# A nanobody against a Streptomyces DksA C4-type domain-containing protein

Target sequence: MNDLPPDLPRLTVLETYLDLQLRAVRRSIAELQHPPVSPAAEAWTLERIRTDPQRPLGRLHRSTCHLSSGPTLNRMEARLALREPGIEPCTGCLPEEGLRE

Starting nanobody, numbered sequentially along its chain: QVQLVESGGSLVQPGGSLRLSCAASGRTSSIYAVGWFRQAPGKEREFVAAITLRRGITNYADSAKGRFTLSRDNTKNTVYLQMNSLKPDDTAVYYCAAGDGGIAGSDRGLYDYWGQGTQVTVSS

Predicted complex (target, then binder):
Amino acid sequence: MNDLPPDLPRLTVLETYLDLQLRAVRRSIAELQHPPVSPAAEAWTLERIRTDPQRPLGRLHRSTCHLSSGPTLNRMEARLALREPGIEPCTGCLPEEGLRE
Amino acid sequence: QVQLVESGGSLVQPGGSLRLSCAASGRTSSIYAVGWFRQAPGKEREFVAAITLRRGITNYADSAKGRFTLSRDNTKNTVYLQMNSLKPDDTAVYYCAAGDGGIAGSDRGLYDYWGQGTQVTVSS
């Protein structure tokens, strides 16, 4: 079970390729589970993580994310949220893709 | 524990102007964004505009763009909504809302504190 190249440069290229393929698979799974309604099902949610009342934290999700919760944000609001301290993108749904332009 | 009080609602003729005020008291250090919503009789409460208190970033609903302007006076813990070119469709109770998230967003769930409302009536 070892068809991998032995050198760092080729391993790095392979890692990048596999990461891109994994993202495409995850996107396809999400579309099958939560098909978009007409072309603009572009919405995000802000999960509020209130472990410390002095430091409110948040996690941004795509609205189709299984972990999605909280109020809904449109594209402009989601971009503003990513600029706020204490708000992080969900690592499972990659909500920041496409928000940077 | 924040209290919001709106003022400035009035009867005006179409084309007229009003300035609404939202004054905050209590633990105002926990407020990072202020939004304005409105509700006409028989309709759902809808977003009008919002502003972040530290950076002054604004967000306007399409119905408000070009006619309404937000400003803030952080020394008075007050946000102002200047409404120009008023139309009969602007008739509603206007509510001020505040949240601790720093997002000038349109979803009511972003706001934890709400005022009692001030009536704006634009005669036709």
């Amino acid at each position: 079970m070892n068809d991998l190249p032995p050198d760092l440069p080729r391993l790095t290229v392979l890692e990048t390729y596999l990461d891109l393929q994994l993202r495409a698979v995850r996107r396809s799974i999400a579309e099958l589970q939560h098909p978009p309604v007409s072309p603009a099902a572009e919405a995000w949610t802000l999960e509020r993580i209130r472990t410390d009342p002095q430091r409110p934290l948040g996690r941004l999700h795509r609205s189709t994310c299984h972990l999605s919760s909280g109020p809904t944000l449109n594209r402009m609001e989601a971009r503003l949220a990513l600029r706020e301290p204490g708000i992080e993108p969900c690592t499972g749904c990659l909500p920041e893709e496409g928000l940077r332009e | 524990q924040v209290q919001l009080v709106e003022s400035g609602g009035s009867l005006v003729q179409p084309g007229g102007s009003l300035r609404l005020s939202c004054a905050a008291s209590g633990r105002t250090s926990s407020i990072y964004a202020v939004g304005w919503f409105r509700q006409a009789p028989g309709k759902e409460r809808e977003f009008v505009a919002a502003i972040t208190l530290r950076r002054g970033i604004t967000n306007y609903a399409d119905s408000a763009k070009g006619r309404f302007t937000l400003s803030r006076d952080n020394t008075k813990n007050t946000v102002y909504l200047q409404m120009n070119s008023l139309k009969p469709d602007d008739t509603a109770v206007y509510y001020c809302a505040a949240g601790d998230g720093g997002i000038a967003g349109s979803d009511r769930g972003l706001y934890d504190y709400w005022g009692q409302g001030t009536q704006v009536t634009v005669s036709s």

All structures and binding effects here are model predictions, and experiments might show something different.

## The target from Pro71 to Glu84

Problem: Binder Asp107, in CDR3, rests against target Pro71 and Thr72 and hydrogen-bonds to the latter's backbone. Gain, loss or no change from p.Asp107Gln?

Solution: A large predicted loss, so the starting design remains the incumbent, our best so far. The variant has no reliable pose. Aspartate's short reach or its charge may suit this backbone.

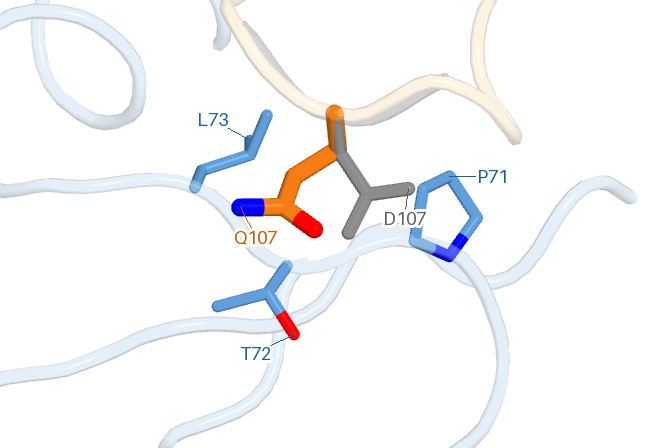
Here p.Asp107Gln is overlaid on the incumbent's pose, old side chain gray and new orange, with target Pro71, Thr72 and Leu73 in blue. Only one of the repeated predictions is pictured each time, with dashes for its possible hydrogen bonds; the text follows the consensus of the predictions, so the two can differ.

Problem: Binder Asn59 touches target Met76 and hydrogen-bonds to Glu77, while binder Gly109 grazes target Pro71. Is binding lost with p.Asn59Gly + p.Gly109Ala?

Solution: Yes, predicted binding declines sharply, and the pose becomes uncertain. Glycine cannot replace asparagine's side-chain bond, and alanine may crowd CDR3. Either could be responsible.

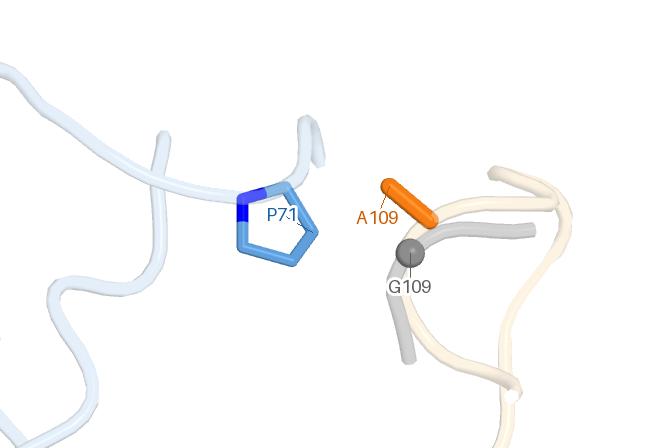
The mutation p.Gly109Ala beside target Pro71.

Problem: Binder Gly109 skims target Pro71, and binder Leu110 lies against target Pro71 and Leu73. Is it true that p.Gly109Val + p.Leu110Met would leave binding unaffected?

Solution: No, binding is predicted to drop. With no dependable pose, we can only guess that branched valine strains the loop or that methionine fits less snugly.

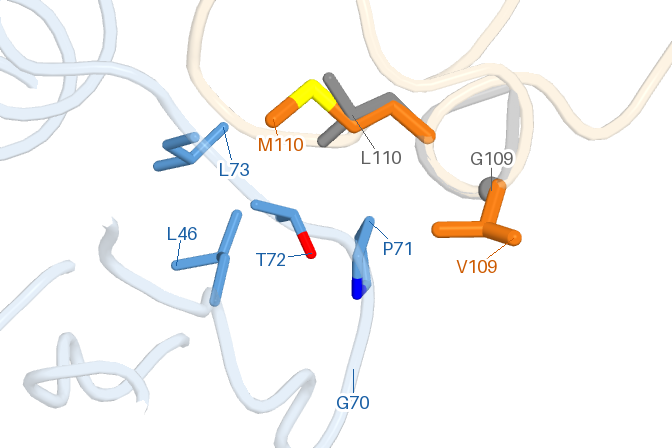
An overlay of p.Gly109Val + p.Leu110Met on the incumbent's pose, near target Leu46, Pro71 and Leu73.

Problem: Binder Ala33 has no steady partner, while Ile57 contacts target Leu80 and binder Gly102 brushes target Glu84. What's the binding verdict on p.Ala33Thr + p.Ile57Thr + p.Gly102Glu?

Solution: Unfavorable: much weaker predicted binding, with no clear placement. The new glutamate might repel target Glu84, although this step cannot separate the three mutations.

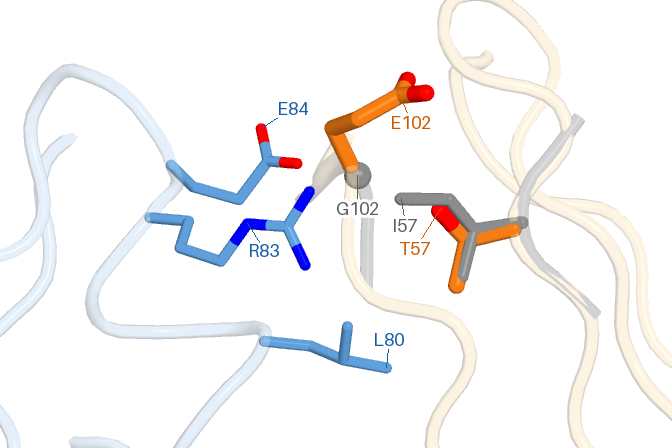
An overlay of p.Ile57Thr + p.Gly102Glu on the incumbent's pose, near target Leu80, Arg83 and Glu84.

Problem: Return to binder Leu110, on target Pro71 and Leu73. Gain, loss or no change from p.Leu110Phe?

Solution: A predicted gain, giving a new incumbent. Phe110 keeps those partners and reaches target Leu46, so the larger ring probably covers this hydrophobic patch better. Elsewhere, binder Tyr32 gains a hydrogen bond to target Glu84, binder Ile103 trades target Ile87 for Leu73 and Glu77, and binder Asn59 leaves target Met76.

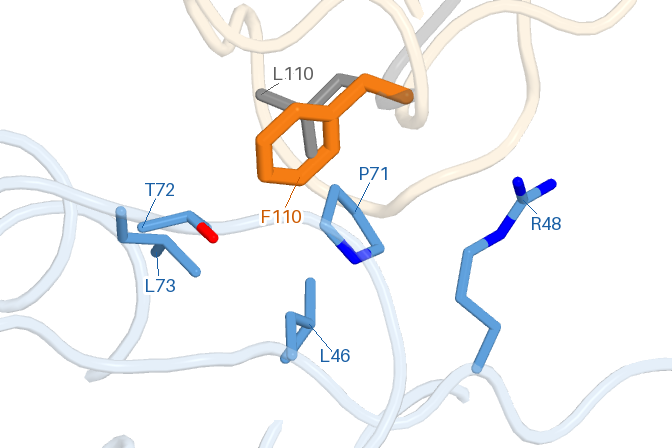
The mutation p.Leu110Phe among target Leu46, Pro71 and Leu73.

## CDR1, CDR3 and the target from Leu46 to Pro56

Problem: Binder Tyr32 hydrogen-bonds to target Glu84, binder Gly101 grazes target Leu46 and Arg48, and binder Asp107 holds target Pro71 and Thr72. Is binding lost with p.Tyr32Ile + p.Gly101Ser + p.Asp107Gln?

Solution: Yes, modelled binding declines steeply, leaving no trustworthy pose. Since p.Asp107Gln was damaging alone, it may explain this result, and we learn little about its companions.

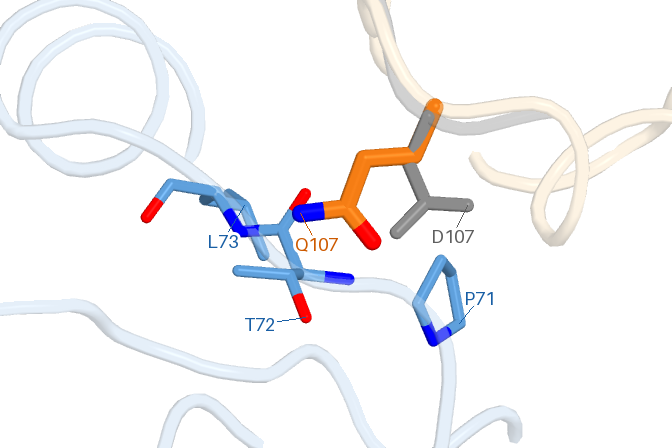
An overlay of p.Asp107Gln on the incumbent's pose, beside target Pro71, Thr72 and Leu73.

Problem: Binder Asp100 forms salt bridges with target Arg48 and Arg50, while binder Gly101 scarcely reaches target Leu46 and Arg48. Is it true that p.Asp100Thr + p.Gly101Met would leave binding unaffected?

Solution: No, binding is predicted to rise, and both mutations are kept. Thr100 hydrogen-bonds to target Arg48, and binder Met101 settles against target Leu46, Arg48 and Pro71. Binder Tyr32 switches from target Glu84 to Gln54 and Arg55, while binder Ile103 releases target Leu73 and Glu77. Added nonpolar packing plausibly outweighs the lost salt bridges, though neither mutation is tested alone.

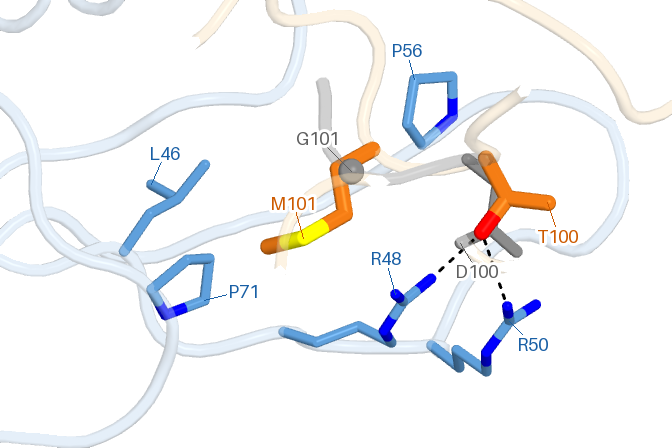
The mutations p.Asp100Thr + p.Gly101Met near target Leu46, Arg48, Arg50 and Pro71.

Problem: In CDR1, Ser29 and Ser30 lack steady partners, while Tyr32 bonds to the backbone of target Gln54 and leans on target Arg55 and Pro56. What's the binding verdict on p.Ser29Arg + p.Ser30Phe + p.Tyr32Trp?

Solution: Favorable: stronger predicted binding, and all three join the incumbent. Each new residue touches target Pro53, with Trp32 also bonding to its backbone, as binder Arg54 now does. Binder Phe30 extends to target Thr51 and Asp52, and binder Trp32 to target Gln54 and Pro56. Binder Ile57 loosens from target Leu80. Aromatic rings pack well against proline, which may explain the group's success.

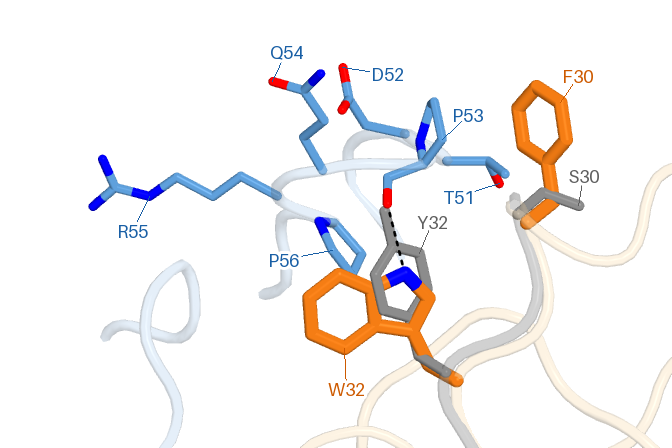
The mutations p.Ser30Phe + p.Tyr32Trp along target Thr51 to Pro56.

Problem: Binder Phe30 covers target Thr51, Asp52 and Pro53, and binder Asp112 now forms a salt bridge with target Arg48. Gain, loss or no change from p.Phe30Tyr + p.Asp112Pro?

Solution: A predicted gain, and both are carried forward. Tyr30 keeps the same partners, and binder Trp32 adds a hydrogen bond to the backbone of target Asp52. Yet binder Pro112 has no lasting contact, and CDR3 loses packing on target Ile87 and a backbone bond to target Arg48. The contacts do not readily explain the gain; perhaps proline stiffens the loop usefully.

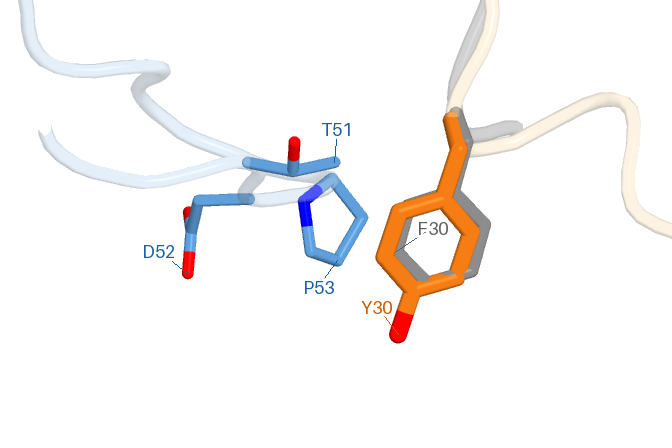
The mutation p.Phe30Tyr beside target Thr51, Asp52 and Pro53.

## Around the target helix

Problem: Binder Arg54 bonds to the backbone of target Pro53. Binder Arg55 bonds to the backbone of target Arg83 and pairs with Glu84's charge, while binder Asn59 bonds to target Glu77. Is binding lost with p.Arg54Glu + p.Arg55Gln + p.Asn59Val?

Solution: Yes, predicted binding declines greatly, and no convincing pose emerges. CDR2 gives up hydrogen-bond donors and becomes more negative near target glutamates, a likely combined cost.

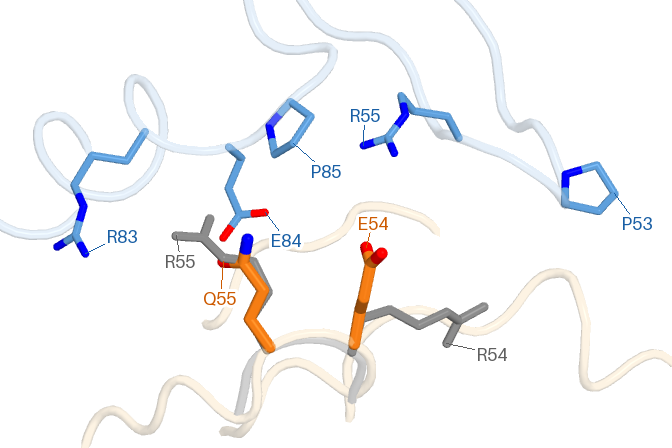
The binder mutations p.Arg54Glu + p.Arg55Gln near target Pro53, Arg83 and Glu84.

Problem: Binder Gly105 only brushes target Glu77. Is it true that p.Gly105Ala would leave binding unaffected?

Solution: No, binding is expected to drop. Alanine merely grazes target Leu73 and Glu77. Binder Met101 and Ile103 regain target Ile87, but Ile103 loses target Glu84 and binder Trp32 loses target Arg55. Even a methyl group may unsettle a loop shaped around glycine.

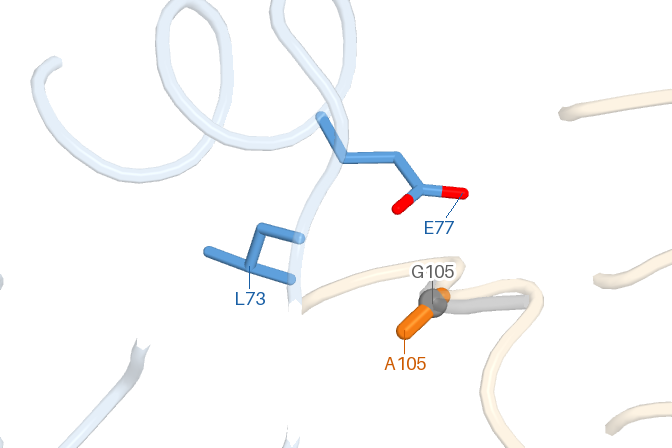
The mutation p.Gly105Ala beside target Leu73 and Glu77.

Problem: Binder Ile57 now makes only glancing contact with target Leu80. What's the binding verdict on p.Ile57Leu?

Solution: Indifferent: no real predicted change, so the incumbent stays. Leucine finds no steady partner, suggesting that this position now contributes little.

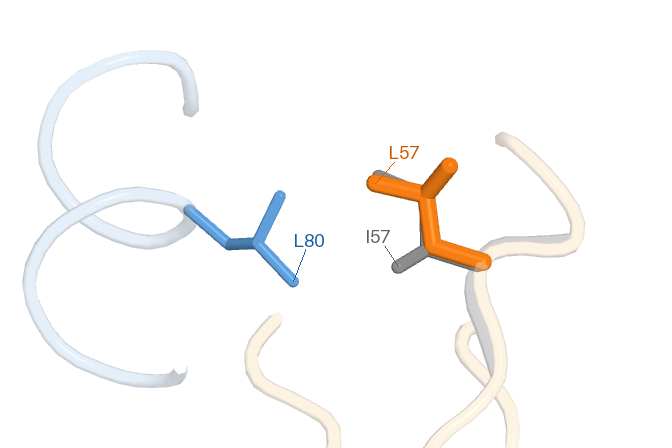
The mutation p.Ile57Leu near target Leu80.

## The surfaces around target Pro53 and Pro71

Problem: Binder Tyr30 lies across target Thr51, Asp52 and Pro53, and binder Arg54 bonds to that proline's backbone. Gain, loss or no change from p.Tyr30Ser + p.Arg54Lys?

Solution: A predicted loss. Ser30 retains only target Pro53, binder Lys54 disengages, and binder Arg29 and Trp32 also lose contacts. Serine is probably too small, and lysine may not reproduce arginine's bonding geometry.

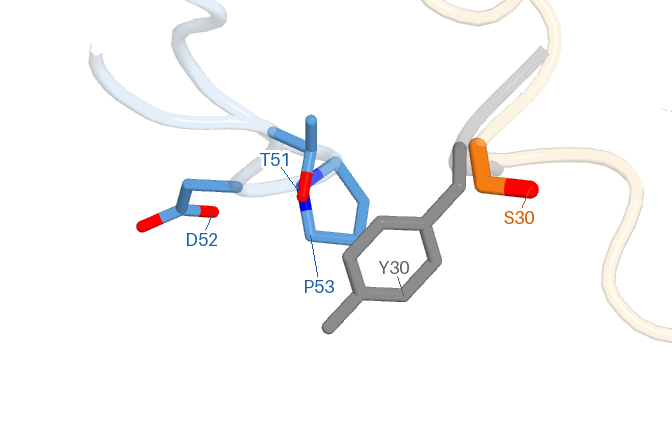
The mutation p.Tyr30Ser beside target Thr51, Asp52 and Pro53.

Problem: Binder Tyr30 covers target Thr51 to Pro53, binder Arg55 engages target Arg83 and Glu84, and binder Phe110 spans target Leu46, Pro71 and Leu73. Is binding lost with p.Tyr30Leu + p.Arg55Tyr + p.Phe110Val?

Solution: Yes, computed binding declines. Leu30 misses target Asp52, binder Tyr55 has no stable partner, and binder Val110 reaches only target Pro71. New CDR3 contacts with target Leu57 and Ile87 apparently cannot offset the lost packing and salt bridge.

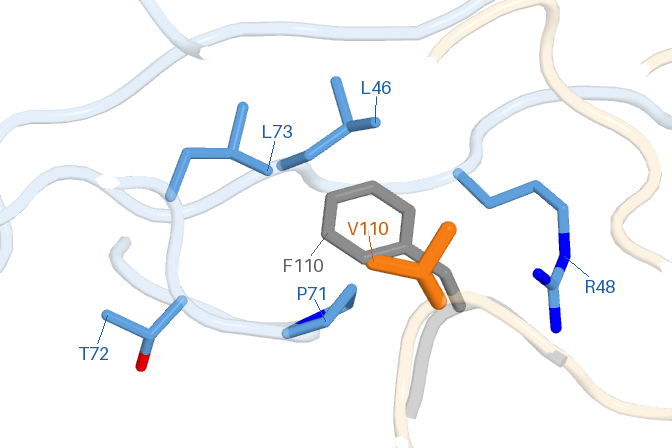
The mutation p.Phe110Val among target Leu46, Pro71 and Leu73.

Problem: Binder Tyr111 makes no consistent contact with the target. Is it true that p.Tyr111Arg would leave binding unaffected?

Solution: No, predicted binding drops severely, and the pose is unresolved. Target contacts offer no explanation; the tyrosine may support CDR3 from within the nanobody.

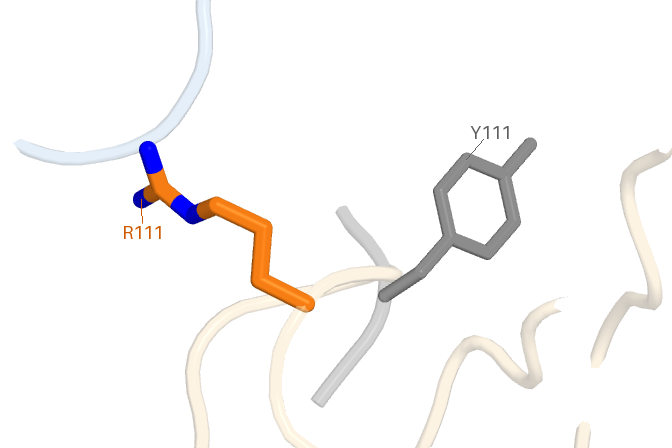
An overlay of p.Tyr111Arg on the incumbent's pose, with no target residue close enough to draw.

Problem: Binder Trp32 lies along target Pro53 to Pro56 and bonds to the backbones of target Asp52 and Pro53. The backbone of binder Gly109 bonds to target Arg48. What's the binding verdict on p.Trp32Leu + p.Gly109Lys?

Solution: Unfavorable: weaker predicted binding. Leu32 keeps only target Pro56, binder Lys109 touches target Pro71, and binder Arg29 and Tyr30 lose contacts, although Thr100 gains a bond to target Arg48. Leucine lacks tryptophan's broad ring and side-chain donor, which probably matters, but replacing the glycine may contribute too.

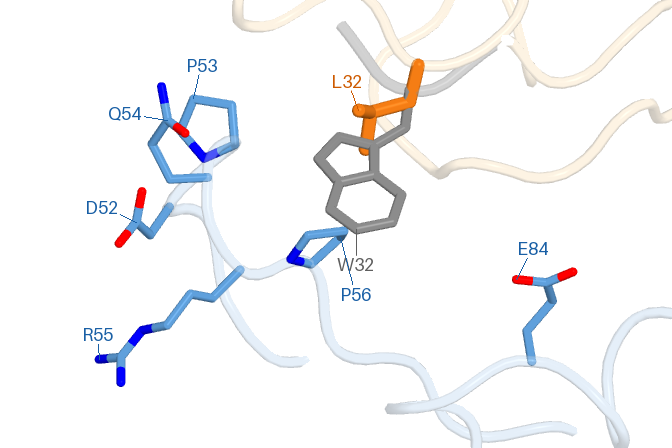
The mutation p.Trp32Leu near target Asp52 to Pro56 and Glu84.

## The whole interface

The best design carries p.Ser29Arg + p.Ser30Tyr + p.Tyr32Trp + p.Asp100Thr + p.Gly101Met + p.Leu110Phe + p.Asp112Pro and is predicted to bind far better than the start, with a confidently modelled interface.

Final sequence: QVQLVESGGSLVQPGGSLRLSCAASGRTRYIWAVGWFRQAPGKEREFVAAITLRRGITNYADSAKGRFTLSRDNTKNTVYLQMNSLKPDDTAVYYCAAGTMGIAGSDRGFYPYWGQGTQVTVSS

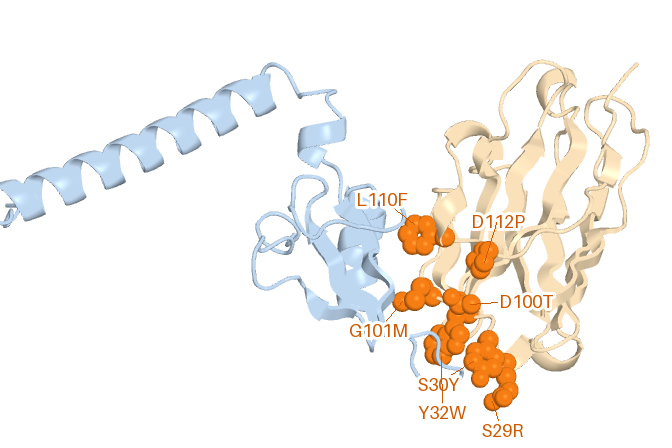
The final complex, with the target pale blue, the binder pale orange and side chains that differ from the start as orange spheres.

What does this target want? The predictions favor aromatic binder residues at 30 and 32 against the target's Thr51 to Pro56 loop, with tryptophan also bonding to its backbone. They favor large hydrophobic side chains around target Leu46: binder Phe110, the only gain traced to a single mutation, and Met101, introduced with Thr100.

They also favor keeping the polar anchors: binder Asp107 at the backbone of target Thr72 and, on less direct evidence, binder Arg54 at target Pro53, binder Arg55 at target Glu84 and binder Asn59 at target Glu77. Binder Ile103 and Ser106 contact the target helix but remain untested.

The predictions argue against shrinking the binder's aromatics, enlarging Gly105 or putting arginine in place of Tyr111. Replacing binder Gly109 or adding negative charge near the target's glutamates also looks risky, though both appear only in combined steps.